Researcher: The target's only phenylalanine sits on a helix in the binding site, with charged residues nearby. The protein is a bacterial cysteinyl-tRNA ligase anticodon binding domain-containing protein, and the binder is a nanobody.

Target: MGQVLGLLPADYAELEEKGGGDLDALMQILIDIRNKLRKEKQFALADEIRDRLKQAGIELKDTPQGTEWKLV

Starting nanobody: QVQLVESGGGSAQPGGSLRLSCAVSGSIDSIIAYGWFRQAPGKQRELVARIYTNVGVTNYADSVKGRFTISRDNGWNTVYLQSNSLKPEDSAVYYCNVRKEGPGPGSDYDYWGQGTQVTVSS

Here is the predicted structure of the unmutated complex.
Amino acid sequence: MGQVLGLLPADYAELEEKGGGDLDALMQILIDIRNKLRKEKQFALADEIRDRLKQAGIELKDTPQGTEWKLV
Amino acid sequence: QVQLVESGGGSAQPGGSLRLSCAVSGSIDSIIAYGWFRQAPGKQRELVARIYTNVGVTNYADSVKGRFTISRDNGWNTVYLQSNSLKPEDSAVYYCNVRKEGPGPGSDYDYWGQGTQVTVSS
């Protein structure tokens, strides 16, 4: 298998990690928009983003250093 | 800074009603939202209803939509939960919550009351 094209397990892991990196980019966009809503005092919309993300299996954690996220 | 005292809990029959009250004392100027949460034995605390101070928007858990109504007095010193058409699954300890805006992300302050028991007979 790998000897035909010289593909290594690391190459497959990199491709899978790229899919995960796309989620990181999307989450940063959502977090940035949510931060802007909070600065504009639109707390109901900011909370809706958090609530809908939790329904989709994503939990936000607000810290003084910024908002983190994880799959749940 | 902020103290919360719930009242109005108790026992009800299925289909009955209870009106919960939360007296809020202390500094309320920076409160961004008032809420009611509940926790049944063996379950996590869950949001029931929330009202935001700057626009008056309300939000409800799907399980209580159309049956429960959050409201407040003109001065935001008391918030209420009118709980109609009660079901046995509404049995829980109900907590009043306020959220005050902090200086930045993750710095909002949450204040909680001691809770009031609601028991709906099965």

Numbering is sequential along each chain, without an antibody scheme. How does the interface begin?

Modeller: Binder I32, Y52 and E101 surround that phenylalanine, F43, while binder R50, Y52 and R99 meet target D47. Every structure and outcome here comes from prediction, not from an assay. Each step is compared with the baseline, the best design so far.

Researcher: The first step is T53V/G106S. Binder T53 in CDR2 has no steady contact, and G106 in CDR3 grazes target D62 and T63. What happens?

Modeller: The pair is predicted to weaken binding. No reliable pose emerges, so contacts cannot explain why.

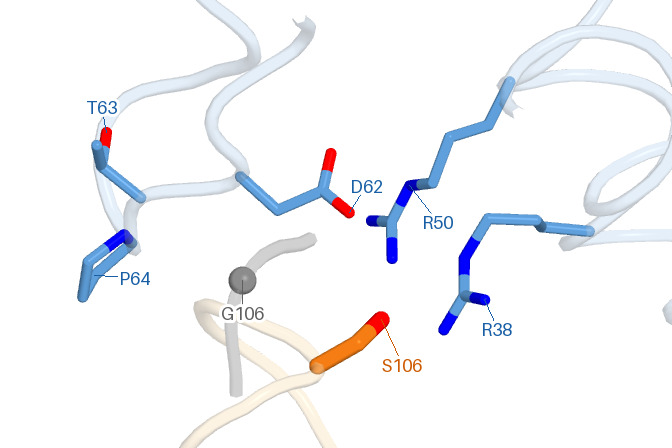
G106S overlaid on the baseline near target D62 and T63, with the old residue gray, the new orange and the target blue. Only one of the repeated predictions is pictured each time, with dashes for its possible hydrogen bonds; a bond that most other predictions lack is treated as absent in the text.

Researcher: What about I32V/Y52F/G106A/D108W? I32 in CDR1 rests on target F43, and D108 forms a salt bridge with target R38. Y52 packs against F43, A44 and D47, hydrogen-bonding to the last.

Modeller: Predicted affinity falls, and the pose is uncertain. Losing a hydroxyl and a charge pair could both matter, but the four mutations cannot be separated.

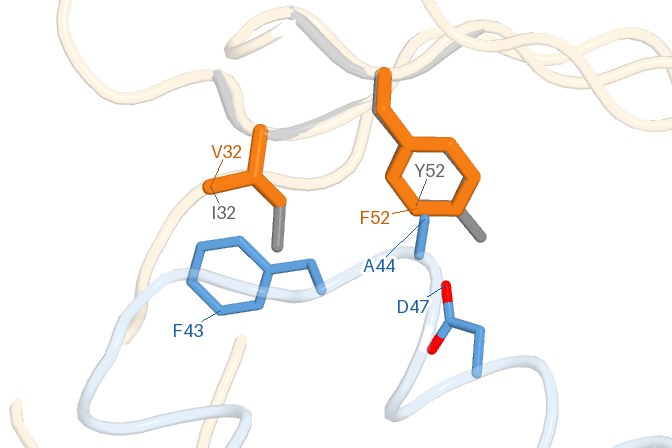
Y52F and I32V overlaid beside target F43, A44 and D47.

Researcher: And Y52Q alone, at that same CDR2 tyrosine?

Modeller: It is predicted to weaken binding, with no dependable pose. Glutamine can hydrogen-bond, but probably cannot replace the ring's broad packing surface.

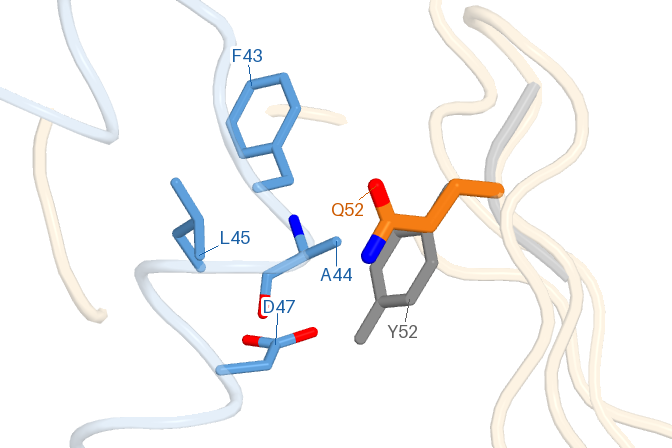
Y52Q overlaid near target F43, A44 and D47.

Researcher: Next is N54S/P105E/G106S/D108E. N54 hydrogen-bonds to the backbone of target K41, P105 and G106 skim the D62 to P64 stretch, and D108 pairs with R38.

Modeller: Predicted affinity rises, and this becomes the baseline. S54 keeps the backbone bond. E105 hydrogen-bonds to target N35 and pairs with K39. S106 packs on D62 and bonds to T67 and the T63 backbone. The longer E108 keeps the R38 salt bridge and adds packing, though it nears the like-charged D47. The richer polar network plausibly helps, with no single mutation isolated.

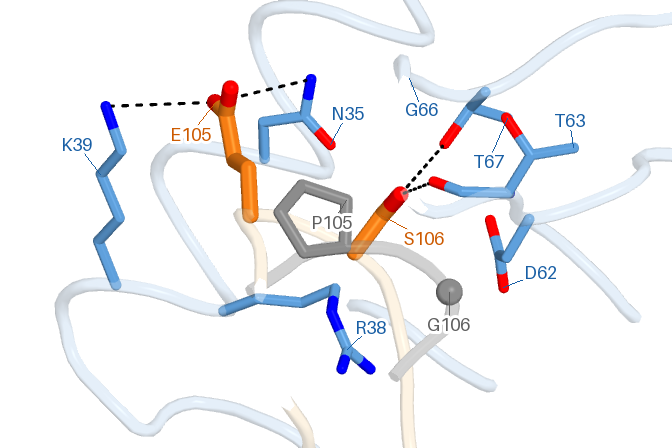
G106S and P105E among target N35, K39, D62, T63 and T67.

Researcher: How does Y52I fare, replacing the ring that lies against F43, A44 and D47?

Modeller: Predicted affinity falls sharply, and the binder has no settled placement. Hydrophobicity alone seems insufficient, since branched isoleucine lacks both the flat face and the hydroxyl.

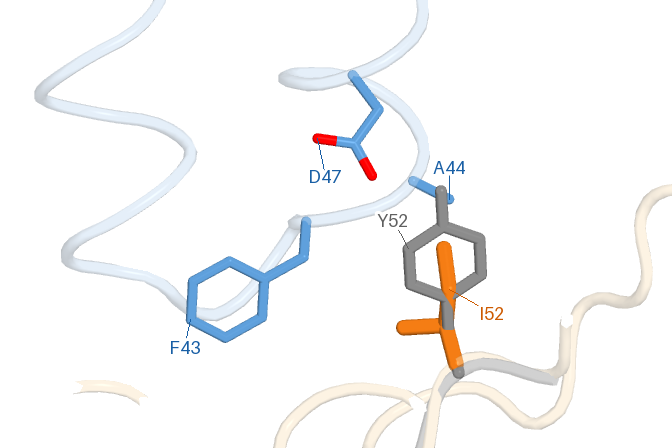
Y52I overlaid beside target F43, A44 and D47.

Researcher: Then R50S/S106F? Binder R50 now only brushes D47, while S106 bonds to T63 and T67.

Modeller: Together they are predicted to weaken binding. The pose is unreliable. Phenylalanine may be too bulky for serine's polar niche, though R50S could contribute.

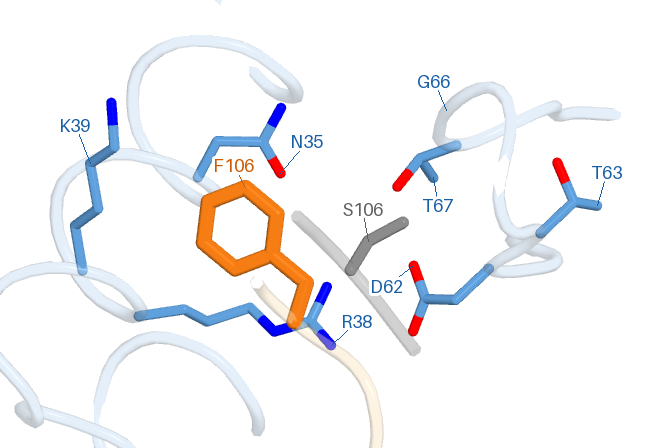
S106F near target R38, D62, T63 and T67.

Researcher: S54I/S106N replaces two serines, one bonded to the K41 backbone and the other to T63 and T67. The result?

Modeller: A large fall in predicted affinity, without a trustworthy pose. Isoleucine has no side-chain hydrogen bond to offer and asparagine needs more room, so either could be responsible.

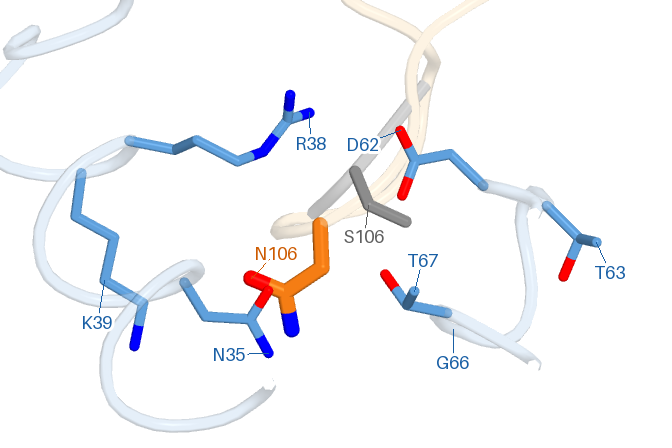
S106N near target D62, T63 and T67.

Researcher: What about T53V/V55S, where neither CDR2 residue steadily touches the target?

Modeller: This is predicted to strengthen binding greatly, and both mutations carry forward. Neither new residue makes steady contact, although S106 gains a backbone hydrogen bond to R38. Direct contacts hardly explain the size, and a change in loop shape is only a guess. T53V and G106S, unfavorable as the first pair, now both belong to the baseline, so context evidently matters.

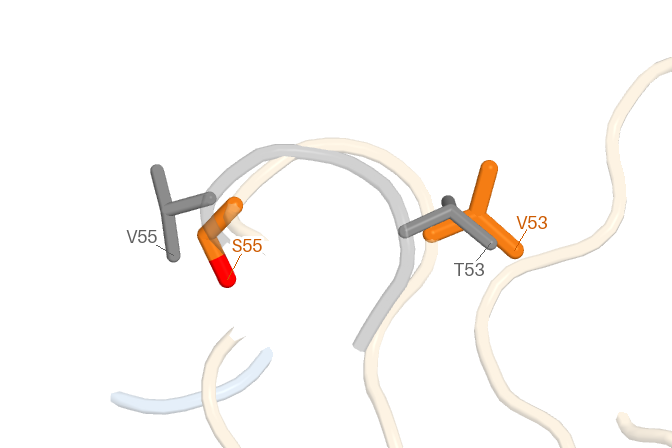
V55S and T53V, with no target residue close enough to draw.

Researcher: And S107H? That CDR3 serine packs against target T63 and P64.

Modeller: Predicted affinity rises, so H107 joins the baseline. It touches the same residues, perhaps covering them better with its ring. Nearby, E105 regains contact with N35 and S106 hydrogen-bonds to D62, suggesting a better-seated loop.

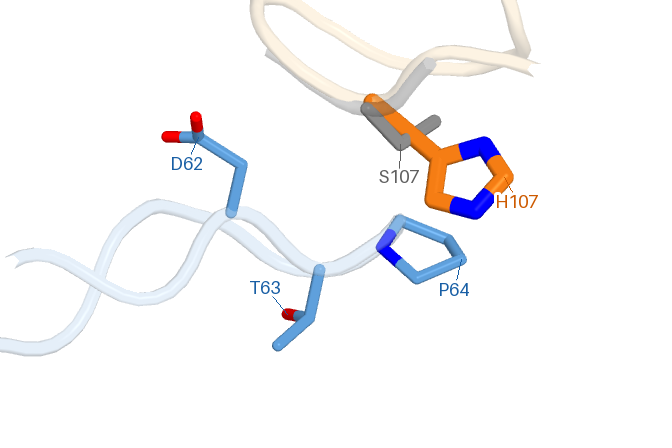
S107H beside target D62, T63 and P64.

Researcher: Next comes R50G/Y52K/S54V/G104S. Y52 holds its usual patch, while R50, S54 and G104 only graze D47, K41 and P64, respectively.

Modeller: The set is predicted to weaken binding severely, leaving no credible pose. Losing tyrosine fits the earlier single mutations, but the other three may share the cost.

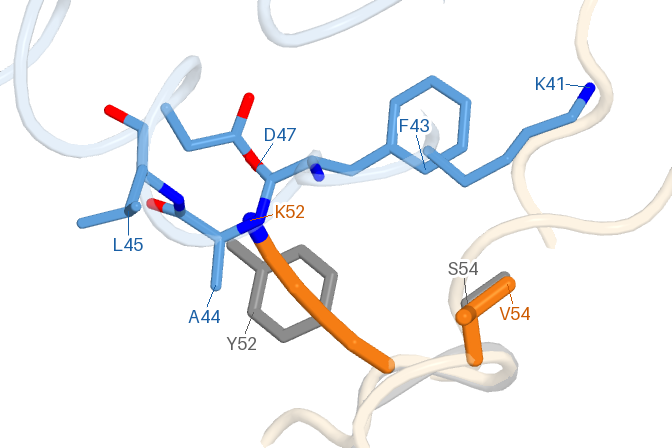
Y52K and S54V overlaid near target K41, F43, A44 and D47.

Researcher: What does R99F do? This CDR3 arginine pairs with D47 but sits near two like charges, target R38 and R50.

Modeller: Predicted affinity drops steeply, and no pose is convincing. The salt bridge probably outweighs any repulsion, and a bulky nonpolar ring is a poor match for such charged surroundings.

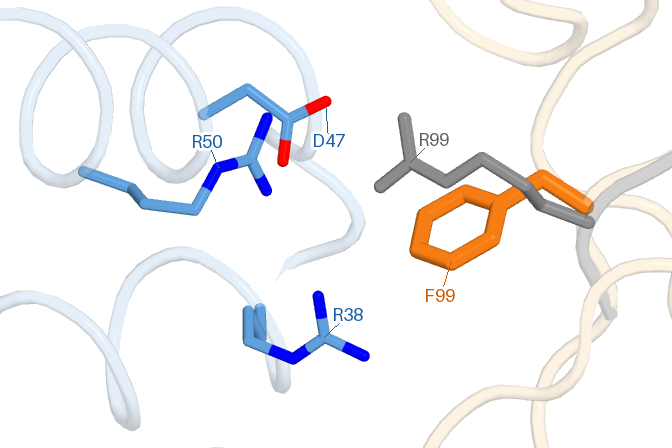
R99F overlaid among target R38, D47 and R50.

Researcher: Consider I32W/Y52M/E105Q/S106K. The first two positions pack on F43, E105 bonds to N35 and R38, and S106 to R38, D62 and T67.

Modeller: Predicted affinity falls heavily, with the placement unresolved. Both ends of the interface change at once, and lysine near R38 may add repulsion.

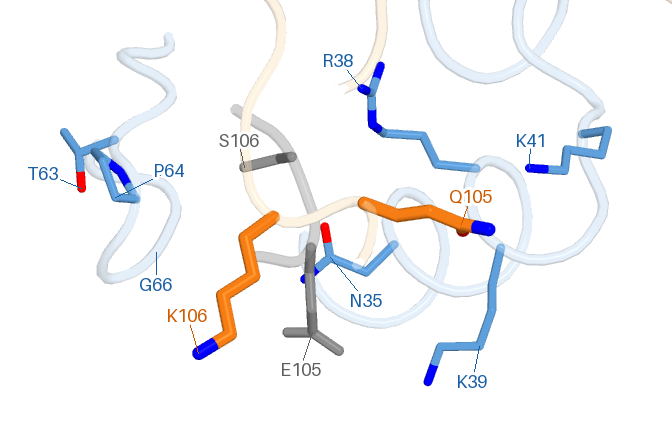
S106K and E105Q overlaid near target N35, R38 and T63.

Researcher: I32S/Y52F/S106T/E108Q alters the F43 packing, the tyrosine bond to D47, the serine's network and the R38 salt bridge. How does it compare?

Modeller: It is predicted to weaken binding greatly. S32 and F52 still pack, but F52 cannot hydrogen-bond to D47. T106 touches only P64, Q108 makes only glancing contacts, and binder E101 switches from K41 to R38. These scattered polar losses probably add up.

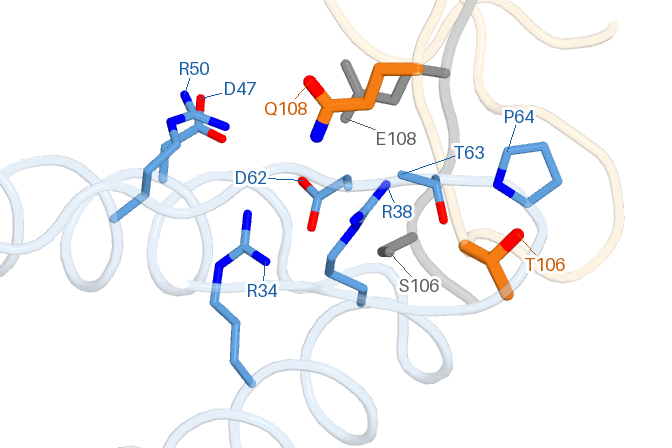
S106T and E108Q near target R38, D47, D62 and P64.

Researcher: And S106G alone, at the serine bonded to R38, D62 and T67?

Modeller: Predicted affinity falls. Glycine keeps the backbone bond to R38 but loses the packing and the bonds to D62 and T67. That suggests the small hydroxyl side chain itself contributes.

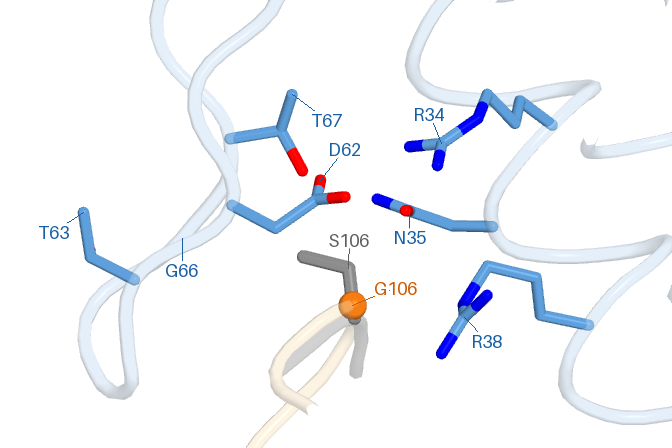
S106G near target R38, D62 and T67.

Researcher: Then V57A/R99N? V57 in CDR2 rests on target A44, and R99 pairs with D47.

Modeller: Predicted affinity falls a long way. A57 scarcely reaches A44, N99 has no steady contact, and S106 loses its bonds to R38 and D62. Binder R50 picks up a salt bridge with D47, apparently too little compensation for two shortened side chains.

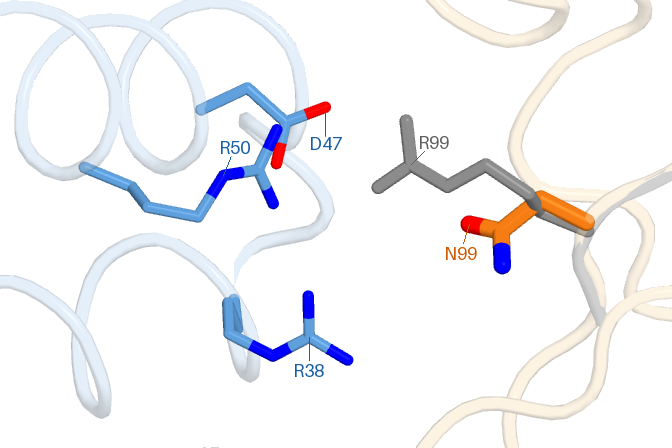
R99N near target R38, D47 and R50.

Researcher: What about E108L? The glutamate packs and pairs with R38, close to the negative D47.

Modeller: Leucine is predicted to weaken binding markedly, and gives no clear pose. Pairing with R38 likely matters more than relieving the repulsion from D47.

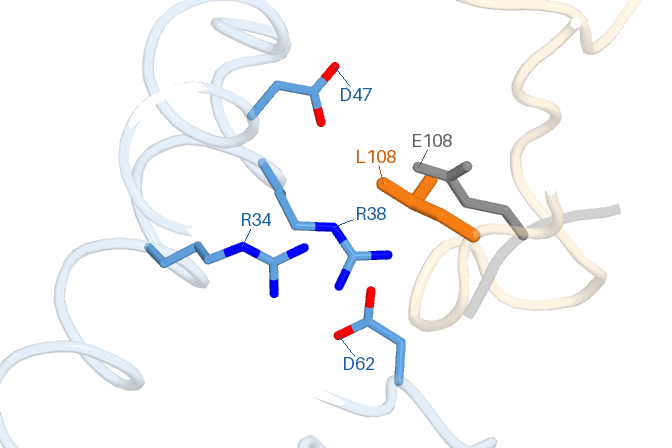
E108L overlaid near target R38, D47 and D62.

Researcher: Now Y34I/Y52F/G104S/S106G. Binder Y34 has no steady contact, G104 brushes P64, and Y52 and S106 bond through their hydroxyls.

Modeller: Predicted affinity falls sharply. F52 packs without the D47 bond, G106 barely reaches R38, and I34 and S104 make no steady contact. P103 also leaves P64, and E105 leaves N35, so CDR3 seems to loosen broadly.

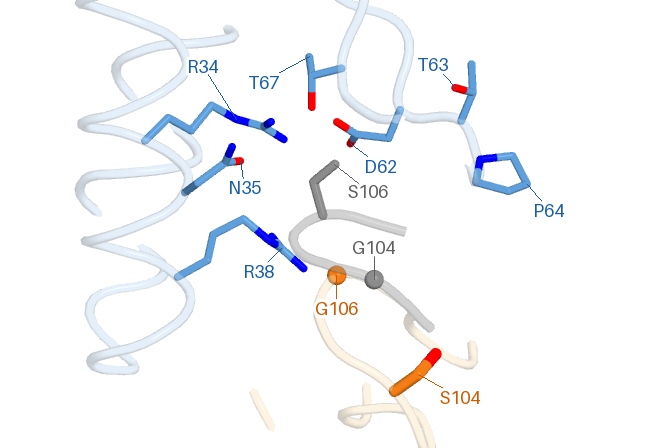
S106G and G104S near target N35, R38, D62 and P64.

Researcher: And E101Q/P103T? E101 pairs with K41 and packs on F43, while P103 rests on P64.

Modeller: These are predicted to weaken binding substantially. Q101 only skims K41 and F43, T103 has no steady contact, and E105 loses N35. The charge and the rigid proline may both help position CDR3, but neither is isolated.

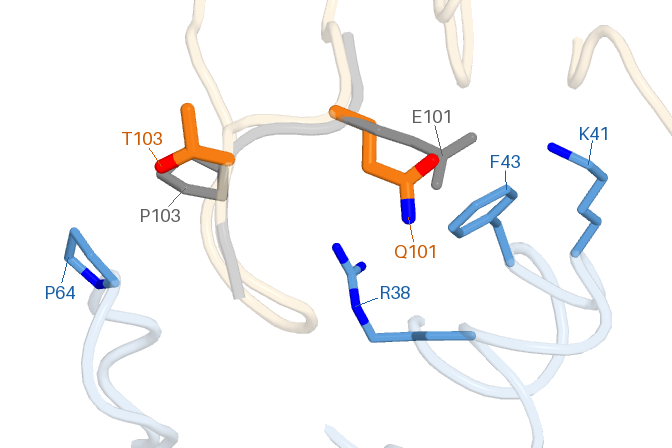
E101Q and P103T near target K41, F43 and P64.

Researcher: Which design comes out best overall?

Modeller: It carries T53V/N54S/V55S/P105E/G106S/S107H/D108E. Its predicted binding is far stronger than the start's, with moderate confidence in the modelled interface.

Final nanobody: QVQLVESGGGSAQPGGSLRLSCAVSGSIDSIIAYGWFRQAPGKQRELVARIYVSSGVTNYADSVKGRFTISRDNGWNTVYLQSNSLKPEDSAVYYCNVRKEGPGESHEYDYWGQGTQVTVSS

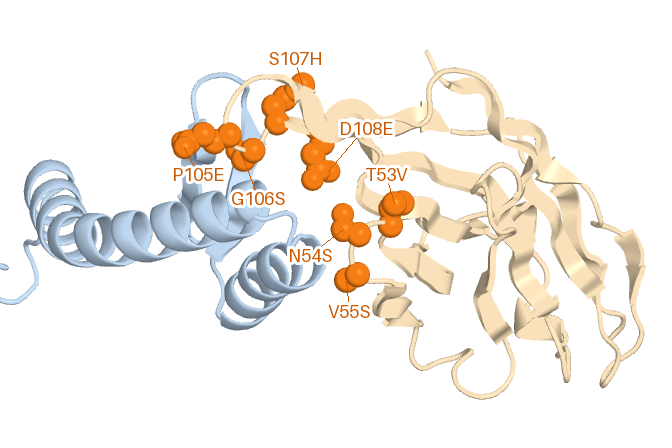
The final complex, with the target pale blue, the binder pale orange and the mutated side chains as orange spheres.

Researcher: What does this target want from a binder?

Modeller: The predictions favor tyrosine at binder position 52, covering target F43 and A44 and bonding to D47. They favor arginine at 99 for D47 and glutamate at 108 for R38, even with like charges nearby. A small hydroxyl at 106 suits D62 and T67, and histidine at 107 suits T63 and P64.

Support from grouped mutations is less direct. It favors hydrophobic I32 and V57 against F43 and A44, acidic E101 at K41, P103 against P64 and E105 at N35. V53 with S55 is favored despite making no steady contact. The predictions argue against removing the tyrosine ring, replacing the charges at 99 or 108 with nonpolar side chains, and either stripping or, less certainly, enlarging the serine at 106.